# Shaping a minibinder for a DUF4326 protein

A tryptophan on a loop, with lysines and arginines for company, marks the binding site on this target, a DUF4326 domain-containing protein from a Caulobacteraceae bacterium.

Target sequence: MHDKTTVVHNKKTPYEIYIGRPSKWGNPFKVGIHGKRGECIELYRDWIHQPKQKELFDAAQKELKGKVLGCWCSPNPCHGDVLKEIVDSL

Starting minibinder, 93 residues: MSLEERLRLMERVAREVMRTRSFSSDREAYEALEEALRNNGVSESEYDVDVVRLDGDVYVLMLGGGIELILKFVIRNGRIVFKSKTIDPFEPQ

Folding the sequences together gives this model.
């Protein structure tokens, strides 16, 4: 049984790891530049699964598992949901 | 106040707070920064602010007016020293 990773709003809920910019977890695809919110989240999903991003992908599974992740967007959909999926898939 | 003037004011306020205070926690730094911004006429309705620590460095994050302003500070001899800033577009959530 694994502990579940959660995503919270950094200003509404205590968190352990900040995942927004400028952290390494931040979504490099900006809403309004690279697309709408949903499009930027899918760009992030594709990007972090690229072989070139293997170190970051592995770091997410190692460092974020079971942690409370803080970002500006929760409860709205965001890249934190992608990170949670990666970690929870273990 | 123009967006540019507000951004300069917010940067000035944040740098002064971080220069003159020592903080036992990121929460304490955040609260001091919020108070200083209010005292300088920056409404809470115009921005969101946080203070986070990443890899030993301190970052002040300020979001508002469609802008993401990030100030980086380093710790030198126990003091918080301004290092750099970035300004990027940010679509409100």

At the start, binder Asp48, Asp50, Leu61 and Leu63 surround that tryptophan, Trp72. Binder Glu68 and Asp88 form salt bridges with target Arg21 and Lys30, respectively. All structures and binding outcomes here are predictions from a modelled interface, not measurements. Each variant is built on the current lead and compared with it, and its changes carry forward only if it takes the lead.

## 1. Y30R, D50N, L54K and E68V

What happens when the binder gains two basic residues and loses two acidic ones?

Result: The variant ranks far worse. No reliable pose emerges, but the changes remove side chains that meet target Asn10, Lys11, Tyr15, Arg21 and Pro22. Added positive charge probably suits this basic surface poorly, though no single change can be blamed.

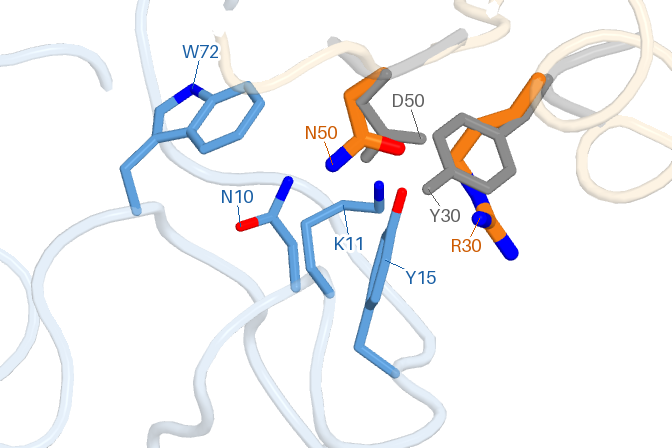
D50N and Y30R are laid onto the earlier pose near target Asn10, Lys11, Tyr15 and Trp72, with old side chains gray, new ones orange and target residues blue. Each close-up shows one of several predicted models, with close polar atoms joined by dashes; the description keeps to bonds found in a majority of the models.

## 2. D48V and L54R

How does the binder's first strand respond to valine and arginine?

Result: Predicted binding is far weaker. In the current lead, Asp48 rests against target Trp72, and Leu54 against Pro22 and Ser23. The new pose is uncertain, but arginine may be unwelcome so near target Arg21.

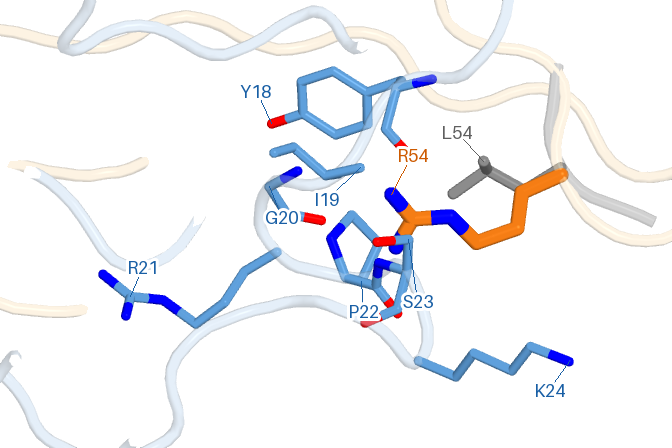
L54R is laid onto the earlier pose near target Arg21, Pro22 and Ser23.

## 3. Y30Q and L63Y

What if the binder gives up one tyrosine and gains another?

Result: The pair is predicted to be neutral and is not kept. Gln30 only grazes target Lys11, losing Tyr30's hydrogen bond, while Tyr63 maintains contact with Trp72. At target Arg37, a salt bridge from binder Glu91 replaces contact from Gln93, perhaps compensating.

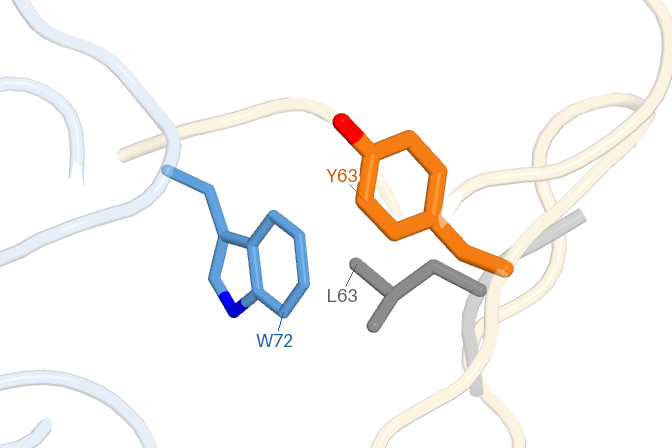
L63Y is shown with target Trp72.

## 4. D48M, V49I and L63I

Do different nonpolar side chains around target Trp72 matter?

Result: The variant ranks about the same, so the current lead stays. Met48 and Ile63 meet Trp72 as their predecessors do. Binder residue 49 still hydrogen-bonds to target Lys11 through its backbone, which may explain its tolerance of isoleucine.

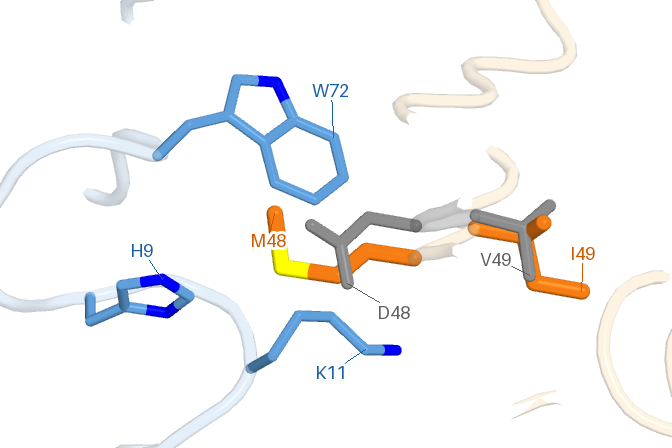
D48M and V49I appear beside target His9, Lys11 and Trp72.

## 5. D48F and F90M

What follows from adding a phenylalanine to the binder's first strand and removing one from its tail?

Result: This is a poorer predicted binder. Beforehand, Asp48 contacts target Trp72 and Phe90 only brushes Arg21. Without a dependable new pose, the contacts leave the decline unexplained.

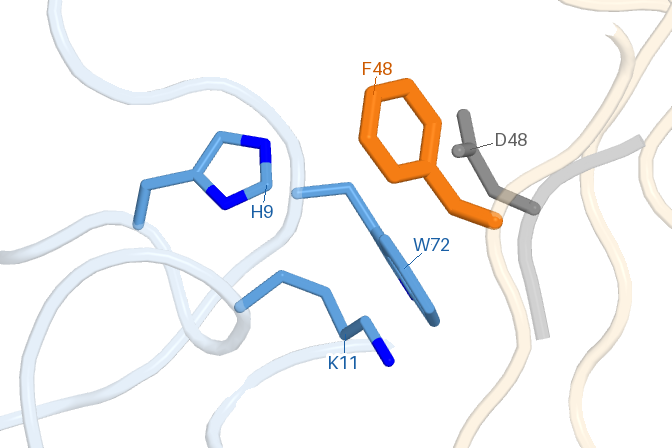
D48F is shown with target His9, Lys11 and Trp72.

## 6. V52I and D88M

How does the binder fare with a larger branched residue and one less acid?

Result: It ranks worse. The pose is unresolved, but methionine cannot reproduce Asp88's salt bridge with target Lys30. Isoleucine might also crowd target Tyr18, where Val52 rests.

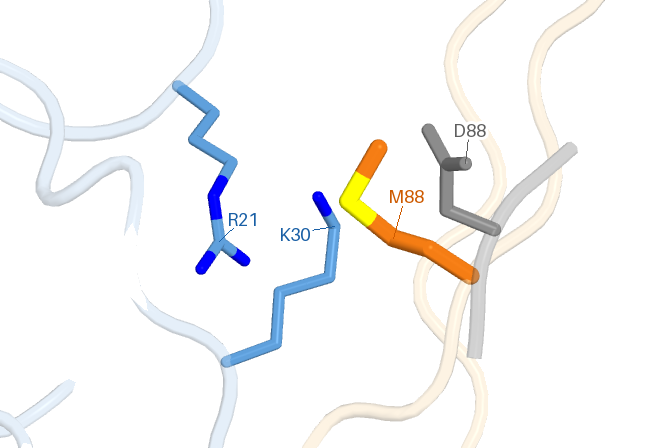
D88M is shown with target Arg21 and Lys30.

## 7. Y30E and F90W

What do glutamate in the binder's second helix and tryptophan in its tail do?

Result: Predicted binding is stronger, and this becomes the current lead. Glu30 replaces tyrosine's hydrogen bond to target Lys11 with a salt bridge. Trp90 finds no lasting target contact, so charge pairing is the likelier explanation, although the changes are not tested separately.

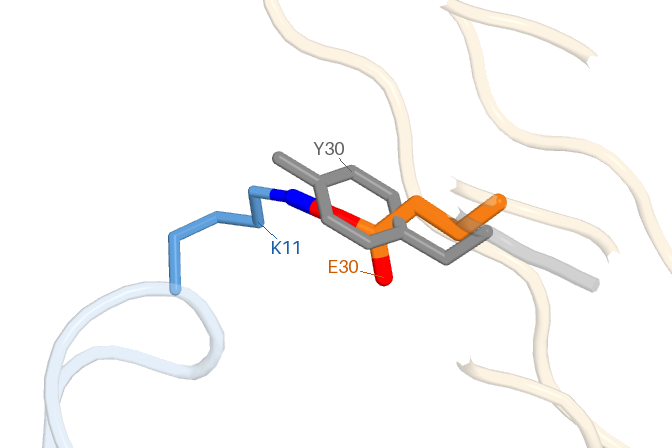
Y30E appears beside target Lys11.

## 8. E30R, V52N and E68H

What if the charge at binder position 30 reverses, alongside a new asparagine and histidine?

Result: The changes are predicted to destabilize the complex greatly. No trustworthy pose is found. Target Lys11 and Arg21 lose their salt-bridge partners Glu30 and Glu68, and the valine against target Tyr18 turns polar. All could contribute.

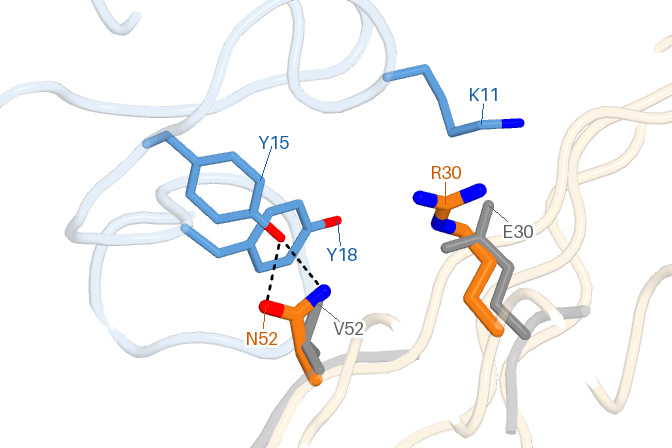
V52N and E30R are shown with target Lys11, Tyr15 and Tyr18.

## 9. M62F and W90Y

Can changes at two binder positions without stable target contacts make a difference?

Result: The variant ranks better and takes the lead. Tyr90 reaches target Trp72, while Phe62 stays out of contact. Binder Glu91 gains a backbone hydrogen bond to target Arg37. These gains seem to outweigh the contacts that binder Glu34, Leu61 and Gln93 lose with Lys11, Trp72 and Cys73, respectively.

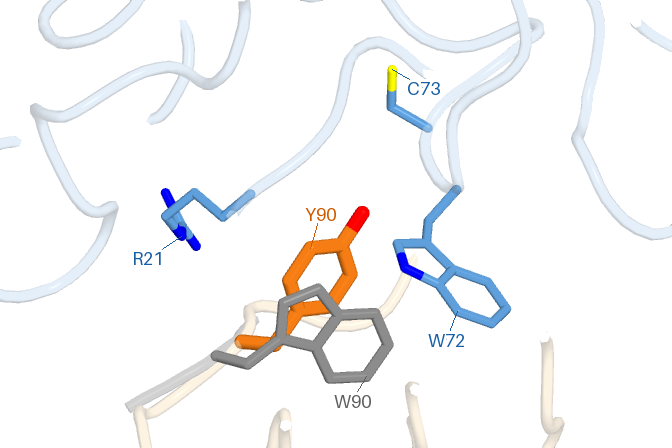
W90Y appears with target Arg21, Trp72 and Cys73.

## 10. R27K, E31R, G64I and Y90W

What happens when tryptophan returns to the binder's tail, with changes in its second helix and second strand?

Result: This is a better predicted binder, and all four changes carry forward. Trp90 keeps the contact with target Trp72. Arg31 and Ile64 make no persistent target contact, and Lys27 sits near the like-charged target Lys11.

The benefit may lie in the tail, where Pro92 takes over from Glu91 in backbone bonding to target Arg37, and Gln93 gains a hydrogen bond to target Asn27.

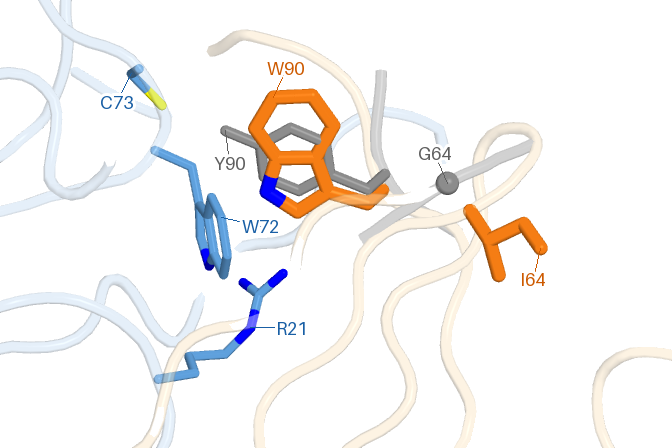
Y90W and G64I are shown with target Arg21, Trp72 and Cys73.

## 11. V49W, L63F, E68M and Q93Y

How does the interface take three new aromatic residues and a methionine?

Result: Predicted binding is far weaker. In the current lead, Gln93 hydrogen-bonds to target Asn27, Gly38 and His79 and nestles against Ile41 and Cys78. Tyr93 merely skims Val31, Trp72 and Cys73, plausibly a major loss.

Binder positions 49 and 63 retain their contacts. Met68 lies against target Arg21, whose salt bridge passes to binder Asp88.

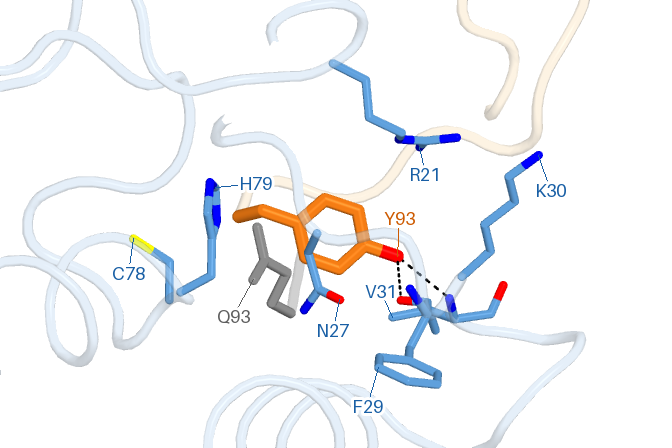
Q93Y is shown with target Asn27, Val31 and His79, the old binder laid onto the new pose.

## 12. E68P and Q93E

What comes of a proline in the binder's third strand and a terminal glutamate?

Result: The pair is predicted to be deleterious. Pro68 loses the salt bridge to target Arg21 and may distort its strand, while binder Trp90 leaves Trp72. Glu93 still touches target Asn27 and His79 but loses the hydrogen bonds, perhaps because it lacks glutamine's amide donor.

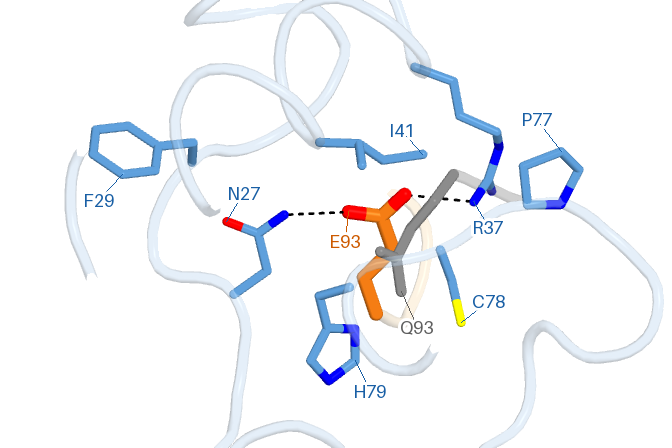
Q93E is shown with target Asn27, Ile41 and His79, the old binder laid onto the new pose.

## 13. M10I and E44P

Do changes in the binder's first helix and a loop register?

Result: Predicted binding is essentially unchanged, and neither is kept. Neither position holds a target contact before or after, which fits the outcome.

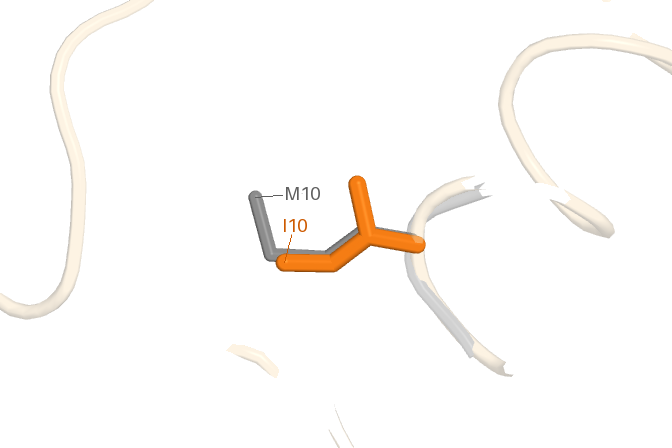
M10I is shown with no target residue close enough to draw.

## 14. E91I and Q93V

What if the binder's tail becomes more hydrophobic?

Result: The variant ranks worse. Ile91 preserves contact with target Val31 and adds a backbone hydrogen bond to Arg37. Val93, however, only brushes target Arg37 and Asn76, and losing glutamine's polar network probably outweighs that gain.

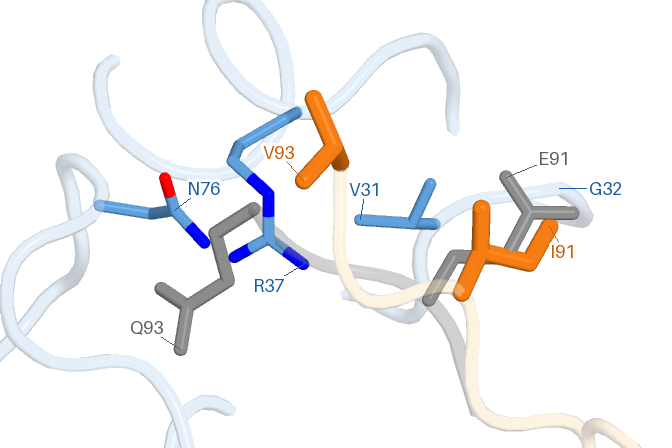
Q93V and E91I appear with target Val31, Arg37 and Asn76, the old binder laid onto the new pose.

## 15. L63Y, P89A and P92T

How does the binder respond when both tail prolines go and position 63 becomes tyrosine?

Result: It is a far poorer predicted binder. Tyr63 loses target Trp72, Ala89 loses a faint contact with Arg21, and Thr92 lacks the backbone bond to Arg37. The unchanged Gln93 also leaves target Asn27. Since L63Y is tolerated in variant 3, albeit on another background, a loosened tail is the likelier cause.

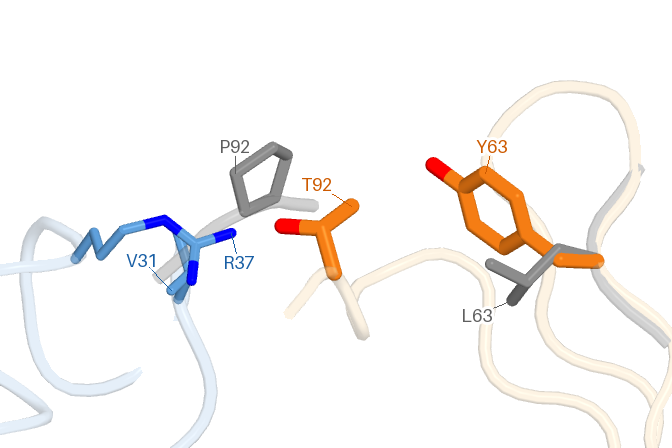
P92T and L63Y appear with target Val31 and Arg37, the old binder laid onto the new pose.

## 16. V51T, D88M and P92I

What if just one tail proline changes, together with two of the binder's strand residues?

Result: The variant ranks far worse. Thr51, like valine, hardly reaches target Tyr15. Met88 trades the salt bridge with target Lys30 for contact with Arg21. Ile92 meets target Arg37 and Cys73 without the backbone bond, and Gln93 again leaves Asn27, suggesting that Pro92 positions its neighbour.

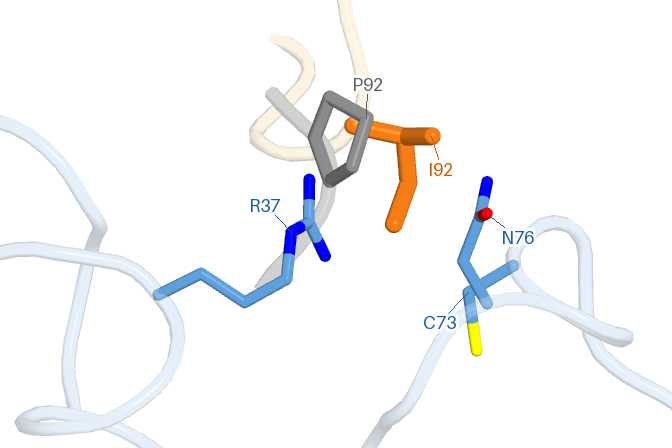
P92I is shown with target Arg37, Cys73 and Asn76.

## 17. D48Q, E68L and D88E

What happens when the binder loses two acidic side chains and lengthens a third?

Result: The changes are predicted to stabilize the complex and are kept. Gln48 touches target Lys11 as well as Trp72. Leu68 lies along target Arg21, while the longer Glu88 takes over that salt bridge, giving up its own with Lys30 but staying in contact. Binder Pro89 adds a backbone bond to Arg21, which Ile70 no longer touches. This arrangement may suit both arginine's hydrocarbon stem and its charged tip.

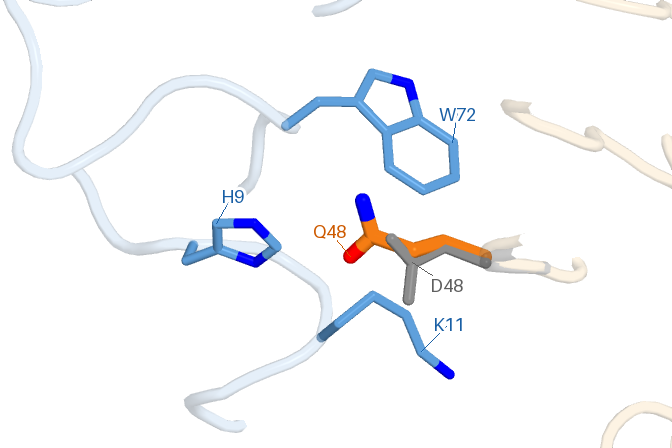
D48Q is shown with target His9, Lys11 and Trp72.

## The final design

Variant 17 is the best overall and ranks far better than the start, with a confidently predicted interface. It carries R27K, Y30E, E31R, D48Q, M62F, G64I, E68L, D88E and F90W.

Final sequence: MSLEERLRLMERVAREVMRTRSFSSDKEAERALEEALRNNGVSESEYQVDVVRLDGDVYVLFLIGGILLILKFVIRNGRIVFKSKTIEPWEPQ

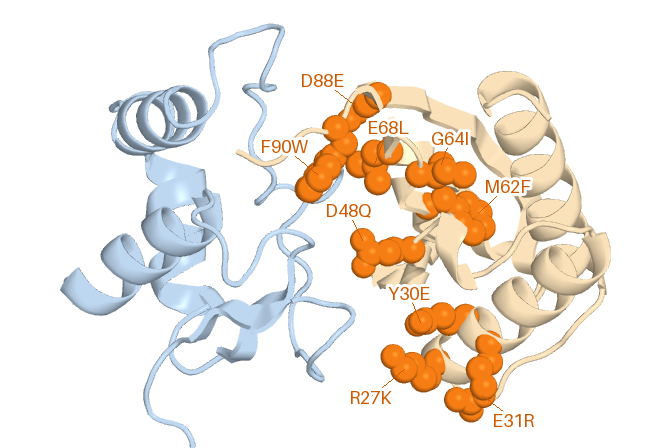
The final complex shows the target in pale blue and the binder in pale orange, with side chains that differ from the start as orange spheres.

## What this target wants

The predictions favor acidic partners for the target's basic residues: binder Glu30 for Lys11, and Glu88 for Arg21. With Glu88 present, binder position 68 can be leucine.

Around target Trp72, they favor binder Leu61, a nonpolar residue at 63 and an aromatic ring at 90. Binder Gln48 and Asp50 form a polar rim, with Asp50 hydrogen-bonding to target Asn10 and Tyr15. Binder Val52, Leu54, Tyr59 and Ile70 provide hydrophobic cover for target Tyr18 and Pro22.

In the tail, they favor a rigid Pro92 beside target Arg37 and the amide of Gln93 at Asn27 and His79. Once this network forms, every variant that disturbs it ranks worse.

Because the changes come in groups, individual roles remain inferences. Still, the predictions argue against basic residues at binder positions 30 and 54, methionine at 88, proline at 68, and replacing Pro92 or Gln93.